How can a small protein grip a surface made of an exposed strand and the greasy face of a neighbouring helix? The strand offers backbone groups that need hydrogen-bond partners, while the helix offers nonpolar side chains with charged ones close by. This is the problem posed by dihydropteroate synthase from Hymenobacter humi, the target here, whose sequence may represent just one domain.

Target: MVIDPGFGFAKTMDQNYQLLSKLSYFQEINVPLLAGVSRKSMIYKLLGTDPEGALNGTTAVNMLALMGGASILRVHDVKEAVEAIKIYNEYRKHS

Starting binder, 74 residues: GSSISYDPYYIILEPGGGLPVLVFLVPEDASEEEMQEVIEKNRELVKEYNLKPVVVRESEAEEVIEELLEEMQQ

The two are predicted to dock like this:
């Protein structure tokens, strides 16, 4: 069983960031958590760009999702996501 | 090129910080040869980032991901 909270669809900007900030609440369920934030309007509209210009913002939000307990990322940009995961894994070794 | 990859990928983190699994989605009508070519075309990415590649058809993706997660939980 995998939990997919569903970033973007049928949610306002505020609702998406509220969901992001509360992802850690799902950790008590001990079920894998999927975060699909890549290139979504919650990122590029906030930053005043378009999906193609959302790479840096996507990587930042992916890190927030990892901190919130996501164990599956749905991504368009594999290199940057894997780099974020490497940094996250190193960070976790010391926490 | 200039085109962005249209198909999303899934990256699954291993508990305990093991090698991440990269899941490629292919069309339902992809041949076995086409599936092997996806692995070959991405060989440098997989090697550079030390990933475990998995190729699945879109209709099978949810089941395969759940099986991978169950195997990881030991």
């Amino acid at each position: 069983m995998v939990i997919d909270p569903g970033f973007g669809f049928a949610k306002t900007m505020d609702q998406n960031y509220q969901l992001l900030s509360k992802l850690s609440y799902f950790q008590e369920i001990n079920v894998p958590l999927l975060a699909g934030v890549s290139r979504k309007s919650m990122i590029y509209k906030l930053l005043g760009t378009d999906p193609e210009g959302a790479l840096n913002g996507t990587t930042a939000v992916n890190m927030l999702a990892l901190m919130g307990g996501a164990s599956i990322l749905r991504v368009h940009d594999v290199k940057e996501a894997v780099e974020a995961i490497k940094i996250y894994n190193e960070y976790r070794k010391h926490s | 090129g200039s085109s962005i990859s249209y198909d999303p990928y899934y990256i699954i983190l291993e508990p305990g910080g093991g090698l991440p699994v990269l899941v490629f989605l292919v069309p339902e009508d992809a041949s076995e040869e086409e599936m092997q070519e996806v692995i070959e075309k991405n060989r440098e990415l997989v090697k550079e980032y030390n990933l475990k590649p998995v190729v699945v058809r879109e209709s099978e993706a949810e089941e395969v991901i759940e099986e991978l997660l169950e195997e990881m939980q030991q």

The binder's first strand pairs with the target's Ser71, Leu73 and Val75, while other binder side chains meet the target helix around Val78 and Val82. Every structure and outcome here is a model's prediction, and none has been checked by experiment. Edits are always to the binder, and each mutant is compared with the baseline, the best design up to that point.

What follows from changing Ile65 to Val and Glu66 to Asp? Both sit in the binder's second helix, where Ile65 grazes the target's Ile72 and Glu66 grazes its Met1 and Val2. The mutant performs on a par with the baseline in silico and is not kept. Val65 brushes the target's Val2 and Ile72, and Asp66 hydrogen-bonds to the backbone of its Met1. That bond is probably exposed to water, which would limit its worth.

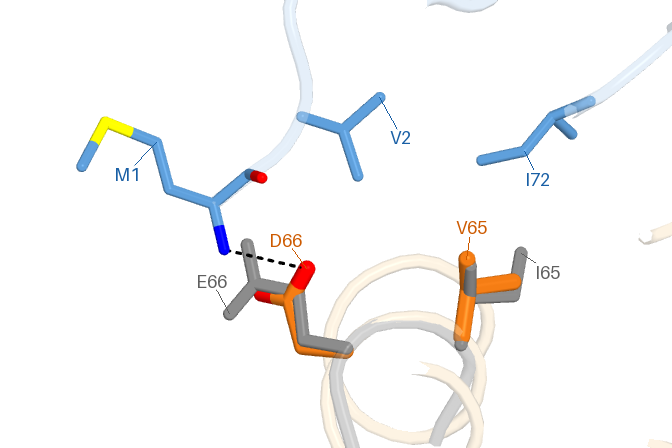
Ile65 to Val and Glu66 to Asp near the target's Met1, Val2 and Ile72, with old side chains gray, new ones orange and target residues blue. These views use one predicted model apiece and draw its polar contacts as dashes; the discussion ignores those that don't recur across predictions.

How does the binder take Ile4 to Thr together with Leu69 to Arg? Ile4, in a loop, has no lasting target contact, while Leu69, in the second helix, rests against the target's Pro32 and Ile72. Binding is predicted to weaken sharply, and the mutant cannot be placed reliably on the target. A charge on that nonpolar patch is the likelier cause, though the edits are not tested separately.

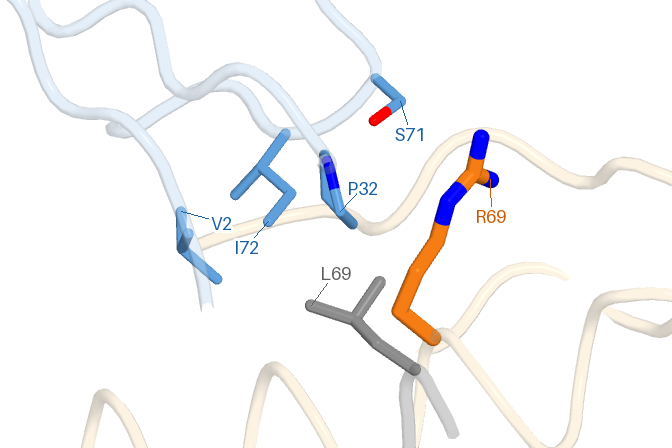
Leu69 to Arg, with the target's Val2, Pro32, Ser71 and Ile72.

What about Ile65 to Leu alone? The isoleucine makes only glancing contact with the target's Ile72. The modelled interface is essentially unchanged, so the baseline stands. Leucine touches Ile72 just as lightly, as one might expect of a side chain with the same size and greasiness.

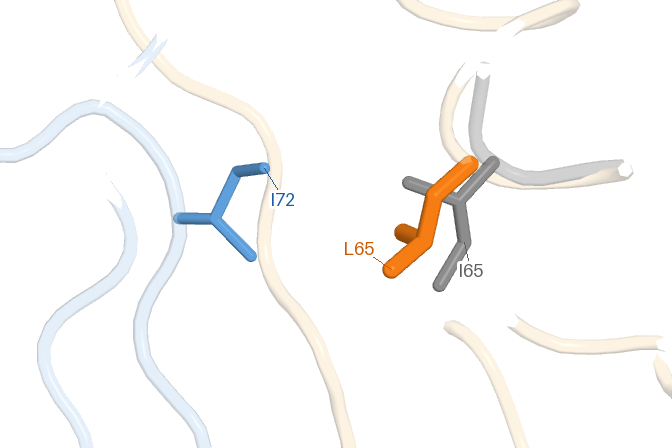
Ile65 to Leu beside the target's Ile72.

What does Leu22 to Lys do? This leucine, on the binder's second strand, lies against the target's Val78. The mutant underperforms by a wide margin in silico, and no dependable binding arrangement emerges. Lysine probably brings a charge where nonpolar packing is needed, whether against Val78 or within the binder itself.

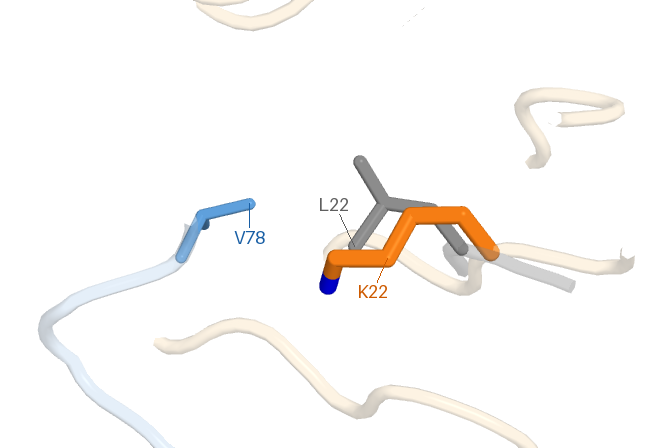
Leu22 to Lys beside the target's Val78.

How do Ile12 to Val and Tyr49 to Trp fare together? Ile12, on the pairing strand, contacts the target's Ile72. Tyr49, in the first helix, lies along the target's Lys79, Val82, Glu83 and Lys86 and hydrogen-bonds to Glu83. The pair is expected to hurt, and the mutant's placement is uncertain. Valine may cover Ile72 less well, or tryptophan may be too bulky beside the target helix.

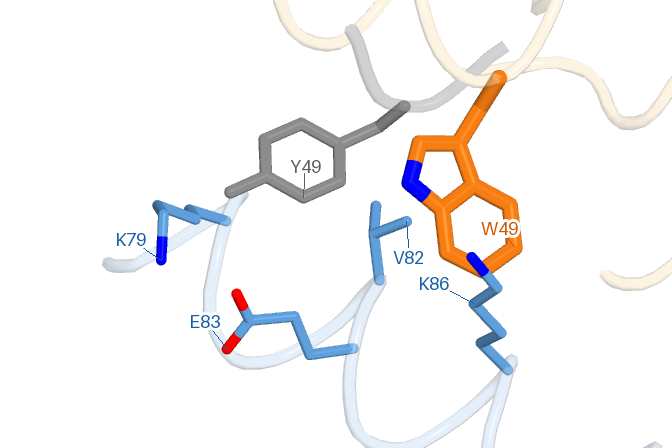
Tyr49 to Trp, with the target's Lys79, Val82, Glu83 and Lys86.

What comes of Leu51 to Ile with Ile65 to Glu? Leu51 reaches from a loop to the target's Val82, and Ile65 skims its Ile72. The modelled interface deteriorates, leaving no trustworthy picture of the complex. Isoleucine branches closer to the backbone and may fit the loop poorly, while glutamate brings a charge near nonpolar surface. Either could be responsible.

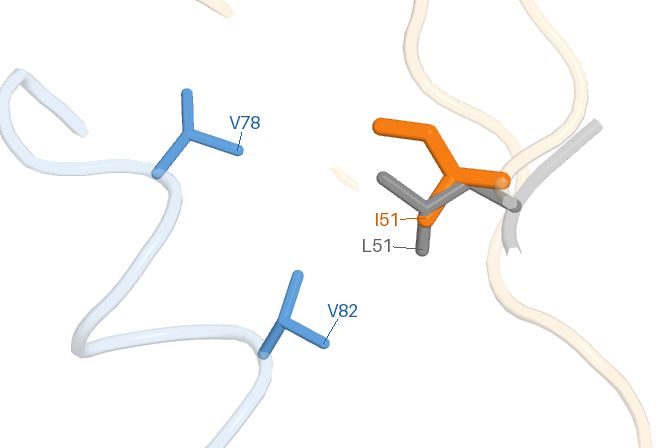
Leu51 to Ile near the target's Val78 and Val82.

And if Ile65 to Glu is paired with Leu22 to Glu? The original residues meet the target's Ile72 lightly and its Val78 more fully, respectively. A large loss of binding is predicted, again without a reliable placement. The result fits the idea that position 22 dislikes charge of either sign, although Glu65 may share the blame.

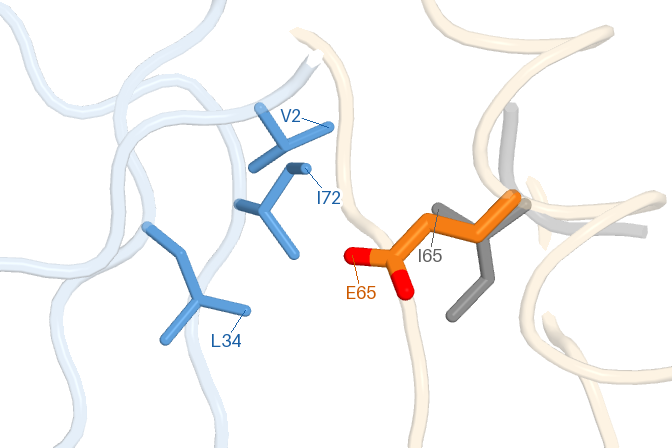
Ile65 to Glu, laid onto the earlier design's pose, with the target's Val2, Leu34 and Ile72.

What is the effect of Tyr9 to Pro? At the start of the pairing strand, Tyr9 forms a backbone hydrogen bond with the target's Val75 and leans on its Val78. Predicted binding stays about level, and the edit is left behind. Proline, which has no backbone NH, loses the bond and only brushes Val75. However, the binder's Asp7 gains a salt bridge to the target's Arg74, and its Pro8 settles against the target's Val75 and His76, which may compensate.

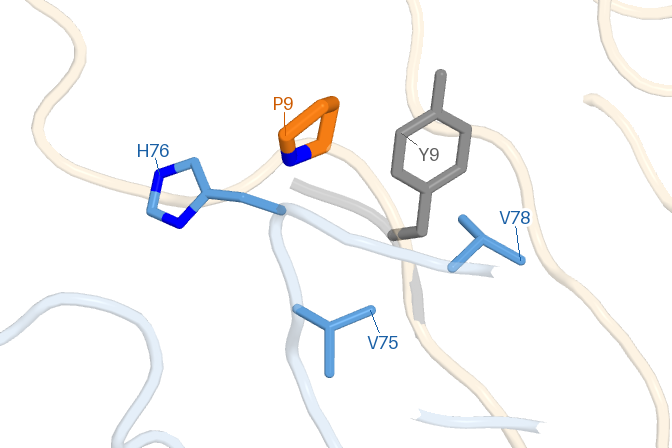
Tyr9 to Pro, with the target's Val75, His76 and Val78.

What happens with Tyr10 to Trp and Ile65 to Phe? Tyr10, on the pairing strand, sits against the target's Leu34, Ile72 and Arg74, and Ile65 also grazes Ile72. This mutant underperforms in silico. Trp10 only skims the target's Leu73 and Arg74, while Phe65 takes up contact with its Leu34 and the binder's Leu69 reaches its Val2. The enlarged rings may be competing for the same space.

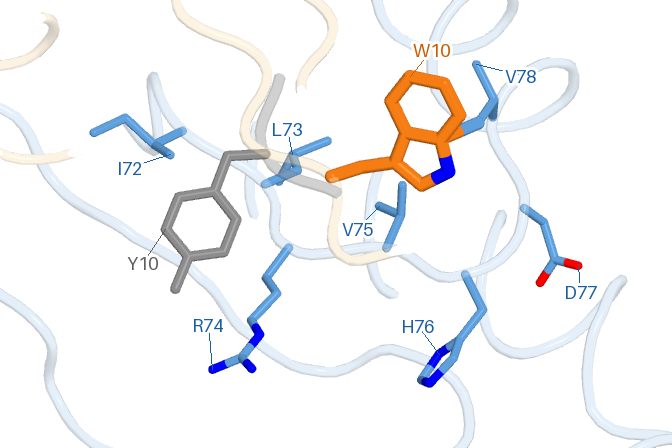
Tyr10 to Trp beside the target's stretch from Ile72 to Val78.

Does Gln73 to Leu make a difference? This glutamine, at the end of the binder's second helix, just reaches the target's Pro32. The edit is expected neither to help nor to hurt, and is not adopted. Leucine makes no lasting target contact, so its greasier side chain apparently has nothing to cover.

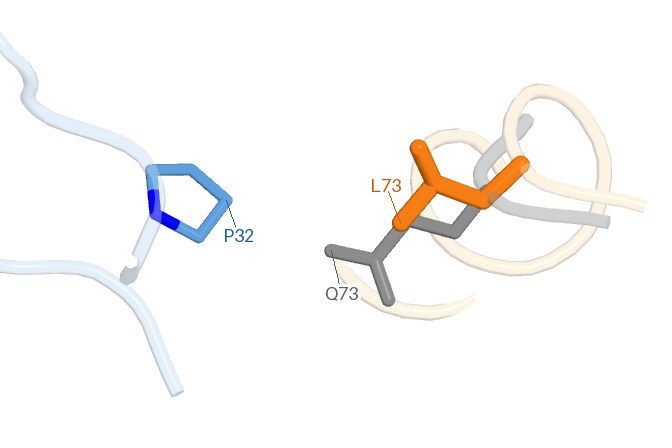
Gln73 to Leu near the target's Pro32.

Where does Ile65 to Tyr lead on its own? The starting contact is again the faint one with the target's Ile72. The edit is predicted to weaken binding. Tyr65 finds no steady partner on the target, although the binder's Tyr10 gains a hydrogen bond to the target's Arg74. Since valine and leucine are tolerated here, the large ring seems a poor fit.

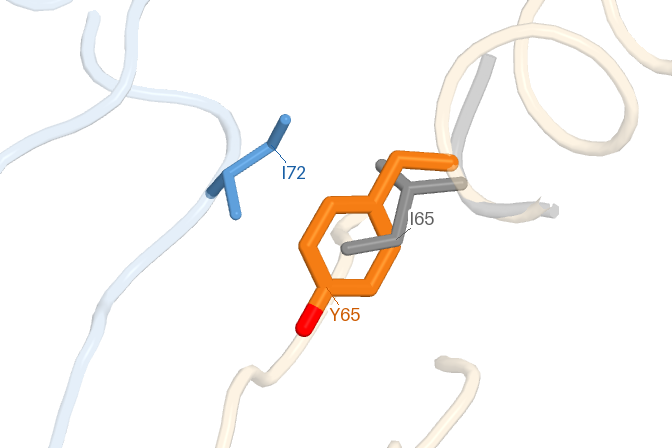
Ile65 to Tyr near the target's Ile72.

How does Tyr9 to Leu combine with Ile11 to Phe? Tyr9 bonds through its backbone to the target's Val75 and touches its Val78. Ile11 bonds likewise to the target's Leu73 and contacts its Val75 and Ile85. The mutant roughly matches the baseline in silico and does not replace it. Both backbone bonds survive. Leu9 gives up Val78, while Phe11 spreads across the target's Val75, Val78, Ala81, Val82 and Ile85. Loss and gain may cancel, so broader contact need not mean a better design.

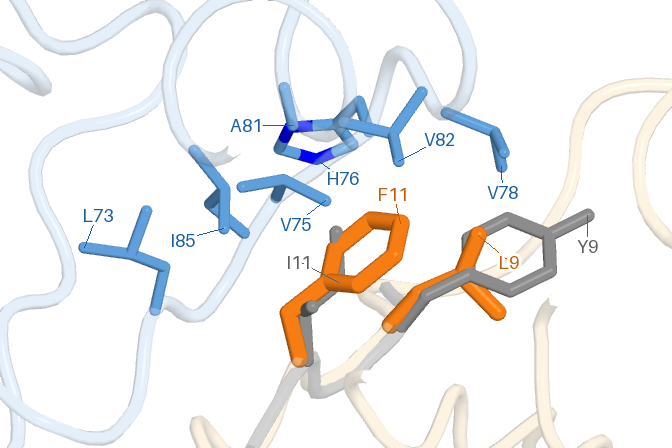
Ile11 to Phe and Tyr9 to Leu, with target residues including Val75, Val78, Ala81, Val82 and Ile85.

What do Pro8 to Ser and Ile65 to Pro bring? Pro8, in the loop before the pairing strand, rests on the target's Arg74, and Ile65 grazes its Ile72. The modelled interface improves, and this mutant becomes the baseline. Ser8 hydrogen-bonds to Arg74, Pro65 sits more firmly on Ile72, and the binder's Glu66 comes to lie against the target's Met1. Proline often disturbs helices, but its compact ring may let this one sit closer. Neither edit can claim the gain alone.

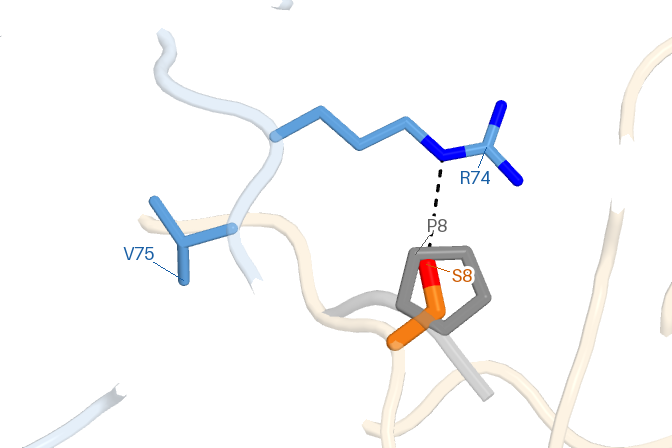
Pro8 to Ser beside the target's Arg74 and Val75.

What is the result of Glu14 to Pro? Glu14 lies in the loop just after the pairing strand and has no lasting target contact. The mutant outperforms the baseline in silico, so Pro14 is carried forward. Proline makes no steady target contact either, and the binder's Leu13 even loses touch with the target's Leu66. The contacts do not explain the gain, though proline may stiffen the loop in a useful shape.

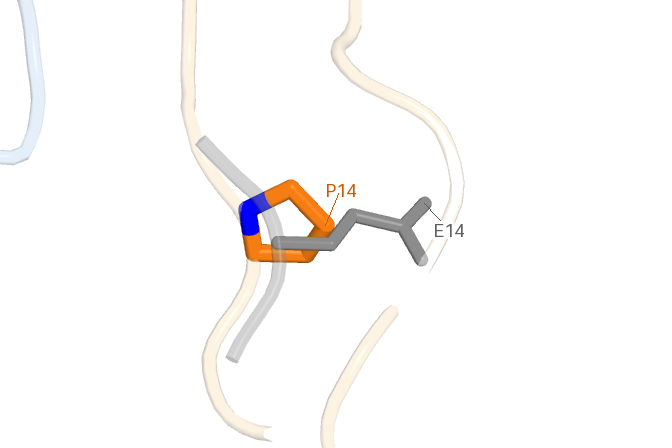
Glu14 to Pro, with no target residue close enough to be drawn.

How does Tyr10 to Trp play out alongside Ile11 to Val? Tyr10 contacts the target's Leu34, Ile72 and Arg74, while Ile11 pairs with its Leu73 and touches its Val75 and Ile85. The model predicts weaker binding. Trp10 keeps tyrosine's partners, and Val11 keeps the backbone bond and Ile85 but loses Val75. The binder's Tyr9 also loses packing against the target's Val75 and His76, although Pro65 gains the target's Val2. Thinner cover over Val75 or tryptophan's bulk could be the cause.

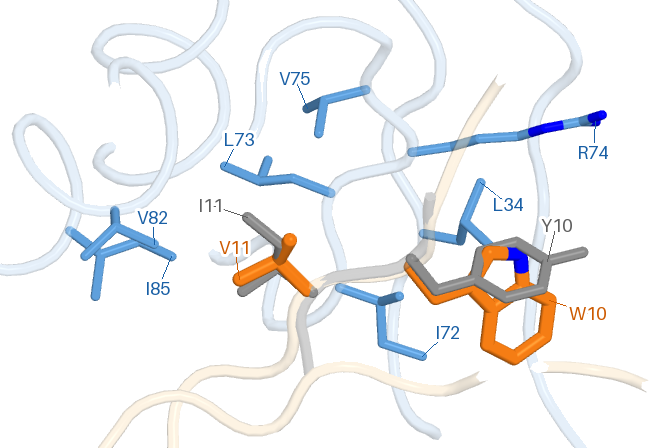
Ile11 to Val and Tyr10 to Trp, with target residues including Leu34, Ile72, Arg74, Val75 and Ile85.

What if the edits are Leu13 to Ser and Leu22 to Asn? Leu13 ends the pairing strand, bonding to the backbone of the target's Ser71 and nestling against that residue and its Ile85. Leu22 covers the target's Val78. The modelled interface deteriorates severely, and the binder's position becomes unclear. Small polar side chains probably leave nonpolar surface uncovered, though each edit's share is unknown.

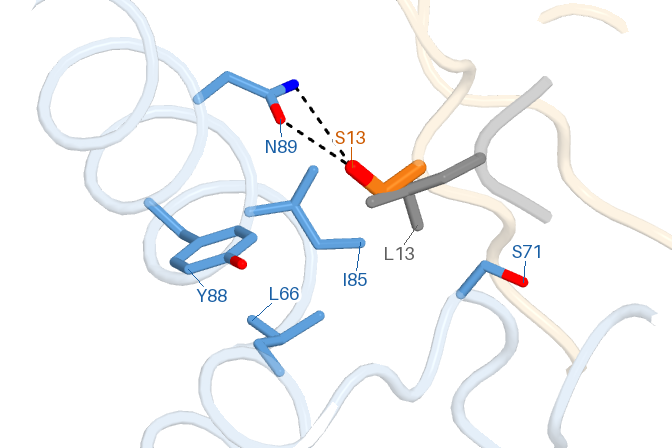
Leu13 to Ser, with the target's Leu66, Ser71, Ile85, Tyr88 and Asn89.

What do Tyr10 to Val and Tyr49 to Asn do together? Tyr10 lies on the target's Leu34, Ile72 and Arg74, and Tyr49 on its Val82, Glu83 and Lys86, with a hydrogen bond to Glu83. These edits are predicted to strengthen binding, and both are kept. Val10 only brushes the target's Ile72, Leu73 and Arg74, and Asn49 retains just Val82. Elsewhere, the binder's Ser8, Leu13 and Pro65 gain the target's His76, Leu66 and Val2, respectively. Its Tyr9 loses packing on Val75 and His76, and its Ile11 loses Ile85. Removing the rings may let the binder settle differently, and valine suits a strand, but the credit cannot be divided.

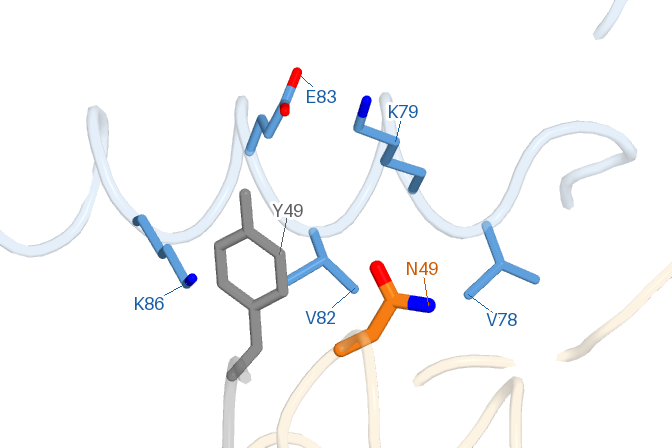
Tyr49 to Asn, with the target's Val78, Lys79, Val82, Glu83 and Lys86.

That mutant is the best design overall. Carrying Ser8, Val10, Pro14, Asn49 and Pro65, it far outperforms the starting binder in silico, and its interface is predicted with confidence.

Final binder: GSSISYDSYVIILPPGGGLPVLVFLVPEDASEEEMQEVIEKNRELVKENNLKPVVVRESEAEEVPEELLEEMQQ

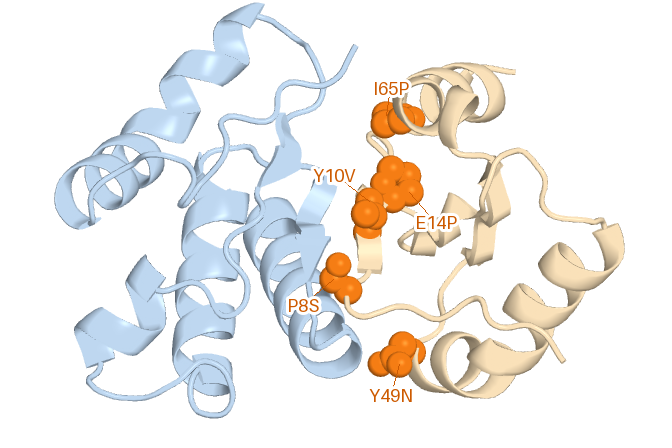
The final complex, with the target pale blue, the binder pale orange and side chains that differ from the start as orange spheres.

What does this target want from a binder? The predictions favor a strand whose positions 9, 11 and 13 pair with the backbone of the target's Val75, Leu73 and Ser71, though the bond at position 9 can be traded for other contacts. Nonpolar side chains carry much of the rest. The binder's Ile11 covers the target's Val75, Ile12 covers Ile72, and Leu13 fits among Leu66, Ile85 and Tyr88. The binder's Tyr9 and Leu45 meet the target's Val78, and Asn49 and Leu51 meet Val82. Around this core, the favored combination has small residues at binder positions 8, 10 and 49, proline in the loop at 14, a compact nonpolar residue at 65 over the target's Val2, Pro32 and Ile72, and Glu66 bonding to the backbone of its Met1.

The predictions also favor keeping the binder's Leu22, even though it is not among the final design's main contacts, and they argue against a large ring at 65. On less direct evidence, from paired edits, they disfavor tryptophan at 10 or 49, charge at 65 or 69, and a small polar residue at 13.